Mutating a minibinder against a bacterial aspartate/glutamate racemase family protein

The target is a bacterial protein of the aspartate/glutamate racemase family, and the binder is an 83-residue helical miniprotein.

Target sequence: MLISGLNKKARSITKVGLLGTKFTMEQDFYKKRLLVEHNIETIIPEPDDIDTIHKIIFKELVFGTIKEESKKAYLRIIDKLMIRGAQGVILGCTEIPLLINEENCMVPVFDTTYLHEEQAVKLALK

Starting binder: GITRRLIEYFKRNNPDLGDEFAEAVKFVEKTGDEELLFAFAKIAEFFDFYLDDDDDLDEKVRKVLRKLLRKIIKAVERYKRRQ

Predicted starting complex, target first:
């Protein structure tokens, strides 16, 4: 399973946060496609938090280093996105799942593998 | 810019992979595929993050660069199969 059973349960996601490298978070093309094709708005962290996400990827996660402090920083950033209305987060870098997953995150998480399952999400929301 | 430096780095330090990377760059520029662009941007961002005025990157950084390069080559292969 799955862009998770949580996604099917949620039924009506209209806003998600995006985490990834700085380039990934700042590019418009995923935001545009999700908005136009699926009516899902994408938001990104504020600039200082973008830098935090980016640095942890390249200083720690690409080497397989998992730090509790970095996990807490990611969860705090995700909480801020939820306060801004995000109903889930896209993990736009394949290393982020090493740190953030369904066991430690209170909202649905979607990794880059699941971005190709937009058709399945669309069908689940019918 | 950073792309040329990365190509030159790979040609010097991993000649076979350097040639494959240079071809991948040309392929990305030619097709403009967004998924491939993200894969390329990641290795360029990583290289730029560790790039210093001397070219003597630490061995663990070099290992990650090679891993990311192989992922780009595979991504190009996947794109071609979908066409």
């Amino acid at each position: 399973m799955l862009i998770s059973g949580l996604n099917k349960k949620a039924r009506s996601i209209t806003k998600v946060g995006l985490l990834g490298t700085k380039f990934t978070m700042e590019q418009d093309f995923y935001k545009k496609r999700l908005l136009v094709e699926h009516n899902i708005e994408t938001i990104i962290p504020e600039p200082d938090d973008i830098d935090t996400i980016h640095k942890i990827i390249f200083k720690e996660l690409v080497f397989g280093t998992i730090k509790e402090e970095s996990k807490k920083a990611y969860l705090r950033i995700i909480d801020k996105l939820m306060i801004r209305g995000a109903q889930g987060v896209i993990l736009g870098c394949t290393e982020i799942p090493l740190l953030i997953n369904e066991e430690n995150c209170m909202v649905p998480v979607f990794d880059t593998t699941y971005l190709h399952e937009e058709q399945a999400v669309k069908l689940a929301l019918k | 810019g950073i792309t040329r430096r990365l190509i030159e780095y790979f040609k010097r330090n991993n000649p076979d992979l350097g040639d494959e990377f240079a071809e991948a760059v040309k392929f990305v520029e030619k097709t403009g595929d967004e998924e491939l662009l993200f894969a390329f941007a990641k290795i360029a961002e990583f290289f730029d993050f560790y790039l210093d005025d001397d070219d003597d990157l630490d061995e663990k950084v070099r290992k990650v660069l090679r891993k990311l390069l192989r992922k780009i080559i595979k991504a190009v292969e996947r794109y071609k199969r979908r066409q």

The target's site has an aromatic patch around F23, F29 and Y30, a greasy helical face bearing F58, V62 and F63, and polar loop residues including T21, T94 and E95. The starting binder met it mainly with helix 3, helped by helix 4. All structures and effects here were computed by comparing predicted interfaces, and none was measured.

In trial 1, the binder underwent E34->R + K42->A, and the complex was predicted to form far less readily than the starting one. The binder's E34 had formed a salt bridge with the target's R33, which arginine could not keep. Alanine gave up the lysine's hydrogen bond to the target's T94 and salt bridge to E95, and only grazed F58. The pose shifted, and either lost charge pair could have contributed.

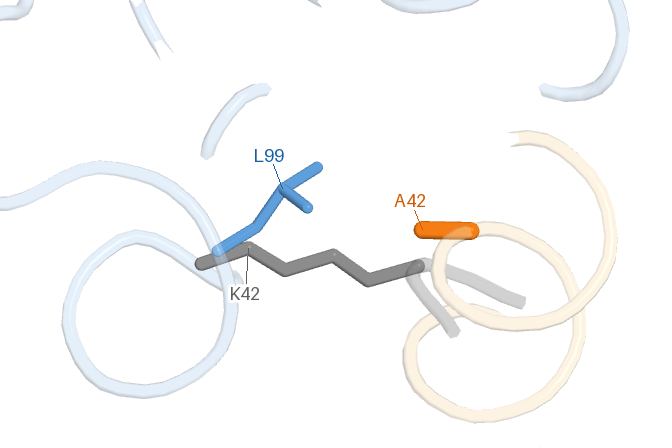
K42->A near the target's L99, with the old binder laid onto the new pose (old side chain gray, new orange, target residues blue). Only one of the repeated predictions is pictured each time, with dashes for its possible hydrogen bonds; the text goes by what most predictions agree on, which may be fewer bonds.

In trial 2, adding E34->L + E45->L to the starting binder made predicted binding much weaker. The salt bridge to the target's R33 went again. L45 still touched the target's F23 and F58, but leucine cannot supply the glutamate's hydrogen bonds to T21 and the F23 backbone.

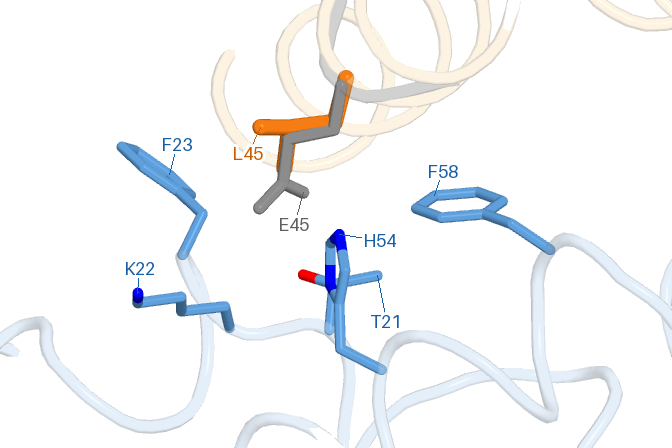
E45->L with the target's T21, F23, H54 and F58.

For trial 3's E34->P + F38->Q + K71->R variant, predicted affinity improved. The binder's F38 had lain against the target's F23, T24, Q27, F29 and Y30, whereas glutamine hydrogen-bonded to T24 and the G92 backbone, suggesting that this aromatic neighborhood has polar groups worth satisfying. R71 formed a salt bridge with the target's E95, which lysine had only brushed. P34 kept contact with the target's F29, and the binder's E35 gained contact with H116. No single mutation can take the credit, and all three were carried forward as the best design so far.

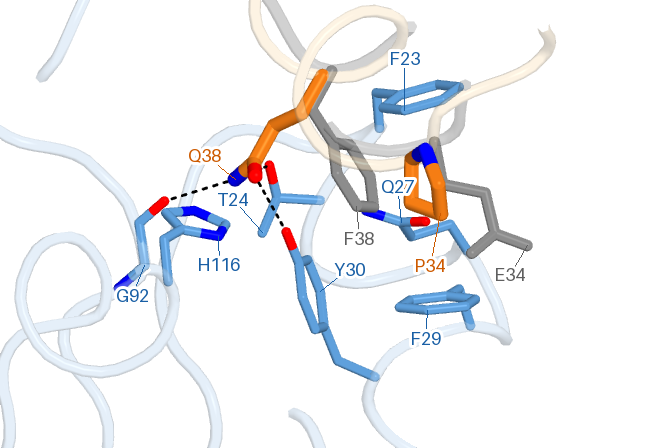
F38->Q and E34->P with the target's T24, F29, Y30 and G92.

Trial 4 introduced E45->S + K60->R, and the result was a predicted decline in binding. R60 rested on the target's F63 as lysine had. Serine kept only the contact with the target's F58, probably being too short to reach the glutamate's hydrogen-bond partners.

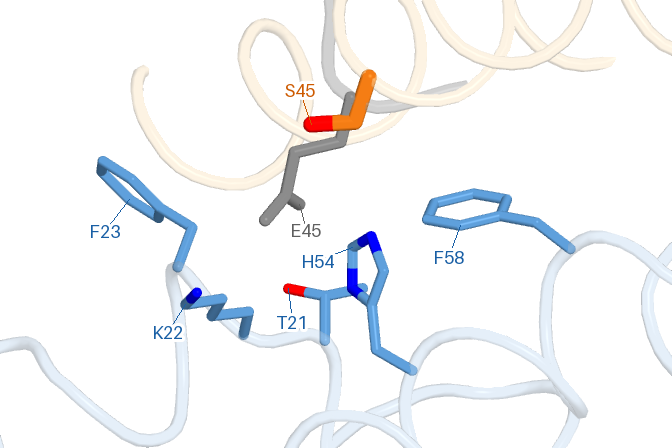
E45->S with the target's T21, F23, H54 and F58.

Against the best design so far, trial 5's P34->V + L37->T + E45->L was predicted to leave a far poorer binder. Contacts at binder positions 34 and 37 hardly changed. Leucine again forfeited the hydrogen bonds at 45, and the binder's Q38 lost its bond to the target's G92 backbone.

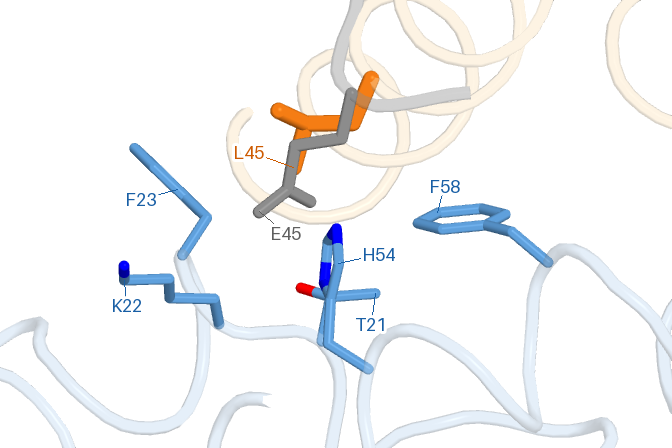
E45->L beside the target's T21, K22, F23, H54 and F58.

With A22->E + K67->R in trial 6, the complex was expected to form about as readily. Binder position 22 had no lasting target contact either way. R67 added a hydrogen bond to the target's V62 backbone, so a new bond need not bring a gain. Neither mutation was kept.

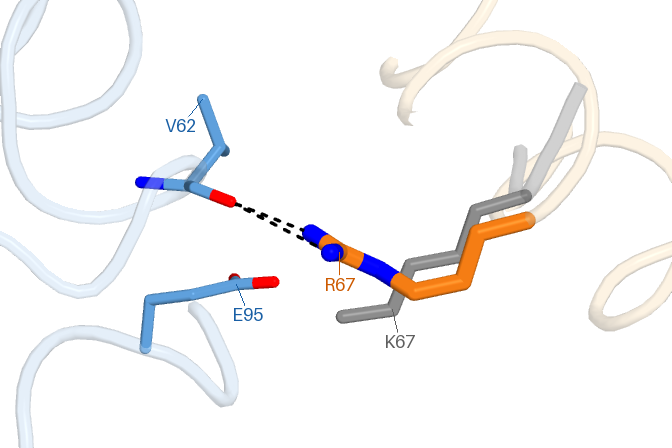
K67->R with the target's V62 and E95.

Adding E45->Y + F46->L + K60->F in trial 7 made modelled binding far weaker. The binder could not be placed reliably, so the new contacts are unknown. Tyrosine may have fitted poorly in the glutamate's polar niche, and leucine offered less surface than the binder's F46 had spread over the target's F58, V62 and F63.

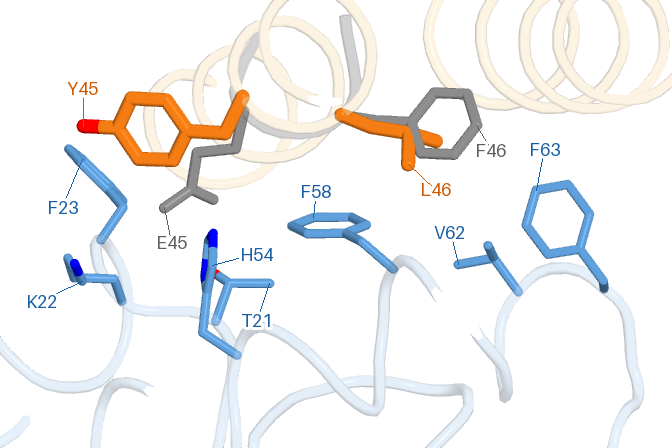
E45->Y and F46->L laid onto the earlier pose, near the target's T21, F23, F58, V62 and F63.

For K42->E + K60->Y in trial 8, computed affinity fell sharply, and no dependable pose emerged. The binder's K42 had paired with the target's E95, so reversing its charge plausibly turned attraction into repulsion, though the tyrosine may also have mattered.

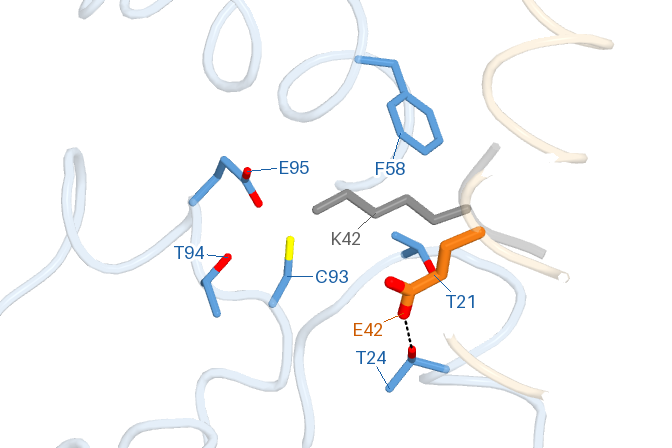
K42->E with the target's F58, T94 and E95.

Trial 9 brought in D48->E + Y50->P and gave a large predicted drop in binding, with the placement uncertain. The binder's D48 had no regular partner on the target, but Y50 had hydrogen-bonded to the target's F58 backbone and leaned on F63. Proline lacks both hydroxyl and aromatic ring, and may also have disturbed helix 3.

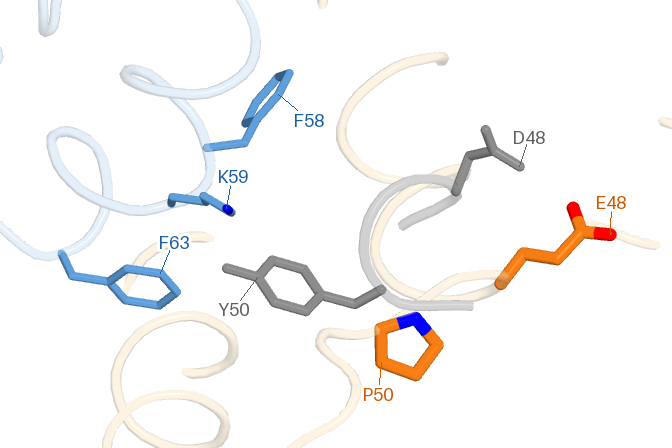
Y50->P and D48->E laid onto the earlier pose, near the target's F58, K59 and F63.

In trial 10, F49->Y + R71->I was predicted to leave a much poorer binder than the best design so far. Tyrosine kept the phenylalanine's contacts with the target's F58 and K59 but lost K55. Isoleucine, short and uncharged, gave up the salt bridge to the target's E95. Either loss could have been responsible.

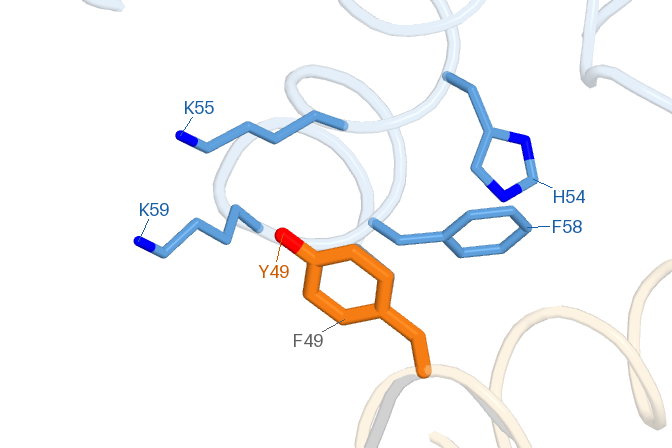
F49->Y with the target's H54, K55, F58 and K59.

After E35->P + F46->H in trial 11, the complex was expected to form far less readily, and its geometry was unresolved. Histidine is smaller and more polar than phenylalanine, probably a poor match for the target's F58, V62 and F63. Proline replaced the residue touching the target's H116 and may have strained the helix.

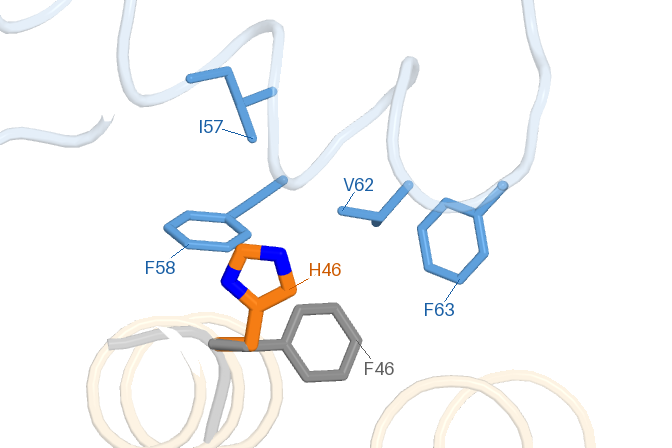
F46->H laid onto the earlier pose, near the target's I57, F58, V62 and F63.

Adding E45->A + F49->H + K60->M in trial 12 greatly weakened predicted binding and left no trustworthy pose. Alanine removed the hydrogen-bonding group at binder position 45. Histidine put a polar ring where phenylalanine had lain along the target's K55, F58 and K59, presumably using the lysines' greasy stems.

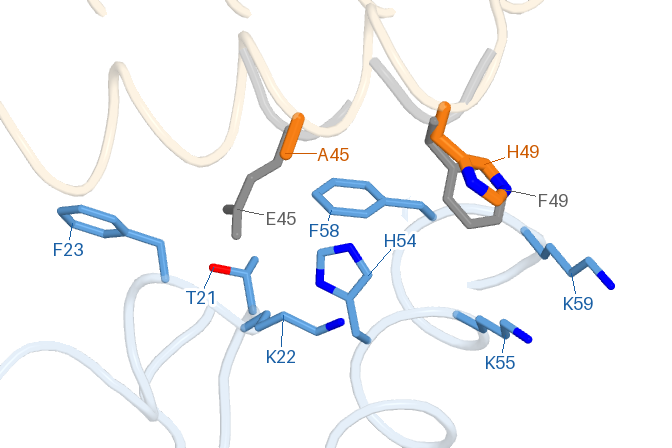
E45->A and F49->H laid onto the earlier pose, near the target's T21, F23, K55, F58 and K59.

For trial 13's E45->K + F46->L, modelled affinity declined steeply, without a credible placement. Lysine cannot accept a hydrogen bond from the target's F23 backbone as a carboxylate can, and leucine again removed the ring facing F58, V62 and F63.

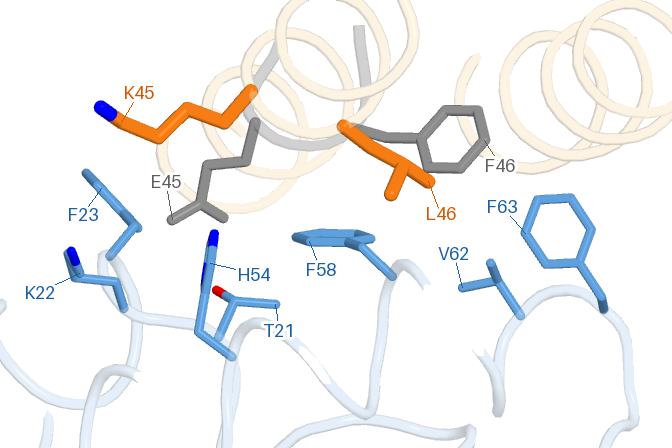
E45->K and F46->L laid onto the earlier pose, near the target's T21, F23, F58, V62 and F63.

Introducing F49->Y + V61->Y in trial 14 produced a large predicted loss of binding and an uncertain pose. The binder's V61 had only skimmed the target's F63, and a bulky ring there may have crowded the interface. The added hydroxyl at binder position 49, shared with trial 10, was also a suspect.

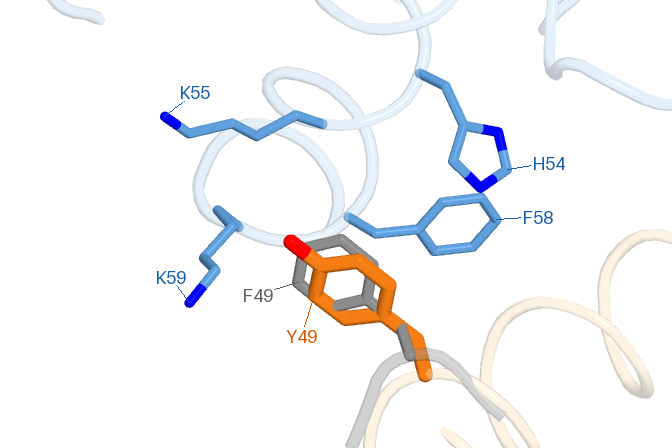
F49->Y beside the target's H54, K55, F58 and K59.

Trial 15's A41->S + E45->K + F49->V was predicted to make a far poorer binder than the best design so far, with no reliable pose. Serine added polarity where alanine had met the target's F23, lysine reversed the charge at 45, and valine probably covered too little of the target's helix.

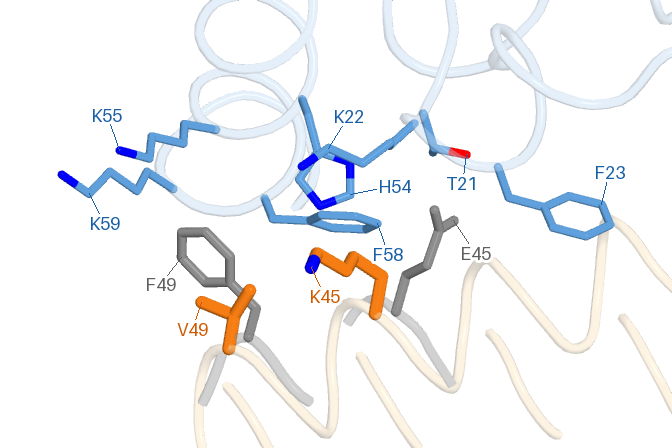
E45->K and F49->V laid onto the earlier pose, near the target's T21, F23, K55, F58 and K59.

With E35->Y + K60->Q in trial 16, the modelled complex formed about as readily. Tyrosine preserved the contact with the target's H116, and glutamine the one with F63, suggesting that neither depended on charge. The pair was not carried forward.

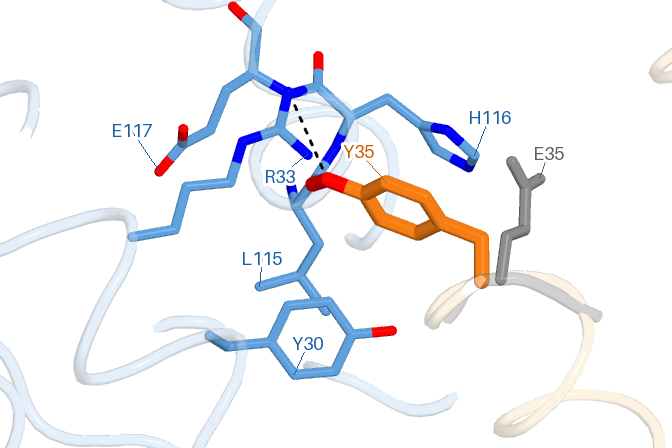
E35->Y with the target's Y30, R33 and H116.

Adding D53->E + L68->M in trial 17 made predicted binding tighter. Binder position 53, in a loop, stayed without a steady target contact, and M68 just reached the target's V62, where leucine had made no lasting contact. That hardly explains the gain. Both mutations joined the best design so far.

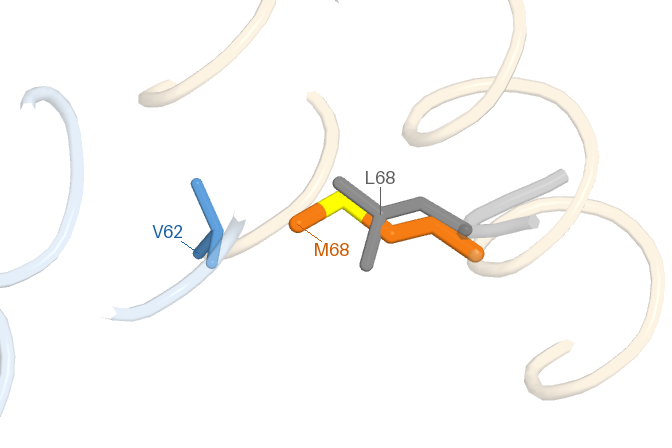
L68->M with the target's V62.

For F46->Y + F49->Y + K60->H in trial 18, computed affinity dropped heavily, and the binder could not be confidently positioned. Both phenylalanines had pressed against the target's helix around F58, where added hydroxyls may have lacked room or partners. The histidine's share is unknown.

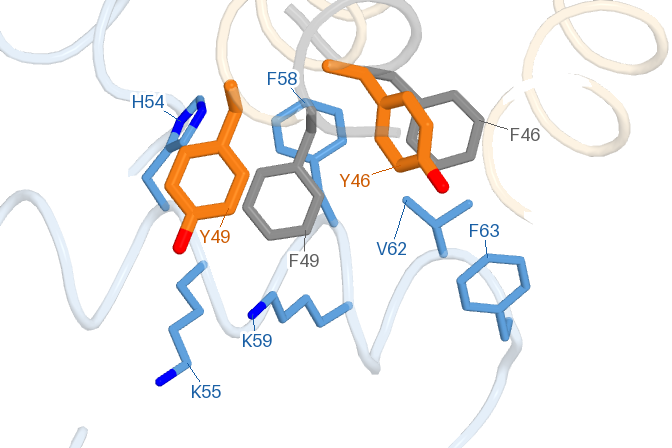
F46->Y and F49->Y with the target's K55, F58, K59, V62 and F63.

The overall best design came from trial 17 and carried E34->P + F38->Q + D53->E + L68->M + K71->R. It was predicted to bind far better than the start, with a confidently modelled interface in which its Q38 also hydrogen-bonded to the target's Y30.

Final binder: GITRRLIEYFKRNNPDLGDEFAEAVKFVEKTGDPELLQAFAKIAEFFDFYLDEDDDLDEKVRKVLRKMLRRIIKAVERYKRRQ

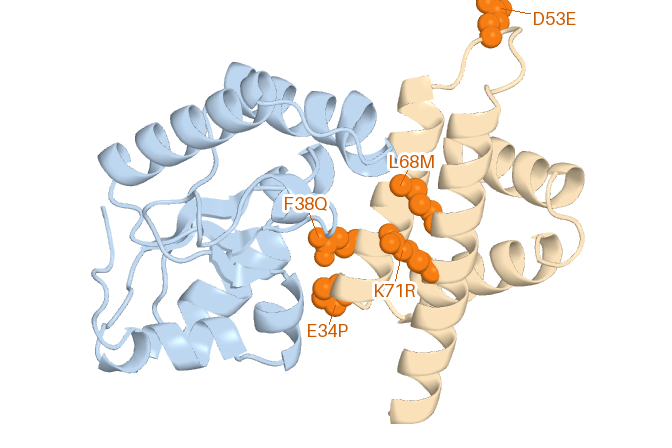
The final complex, with the target pale blue, the binder pale orange and side chains that differ from the start as orange spheres.

Since mutations always came in groups, the preferences at individual positions are inferences. The predictions favor a binder that covers the target's F58, V62 and F63 helix with phenylalanines at 46 and 49 and tyrosine at 50, supported by valines at 61 and 64. They favor glutamate at 45 for the target's T21 and F23 backbone, glutamine at 38 for T24, Y30 and G92, and lysine at 42 and arginine at 71 for E95. Binder positions 35 and 60 appear more forgiving. The changes to avoid are removing the carboxylate at 45, losing the positive charges facing the target's E95, putting proline at 50, and making the rings at 46 and 49 smaller or more polar, even by way of tyrosine.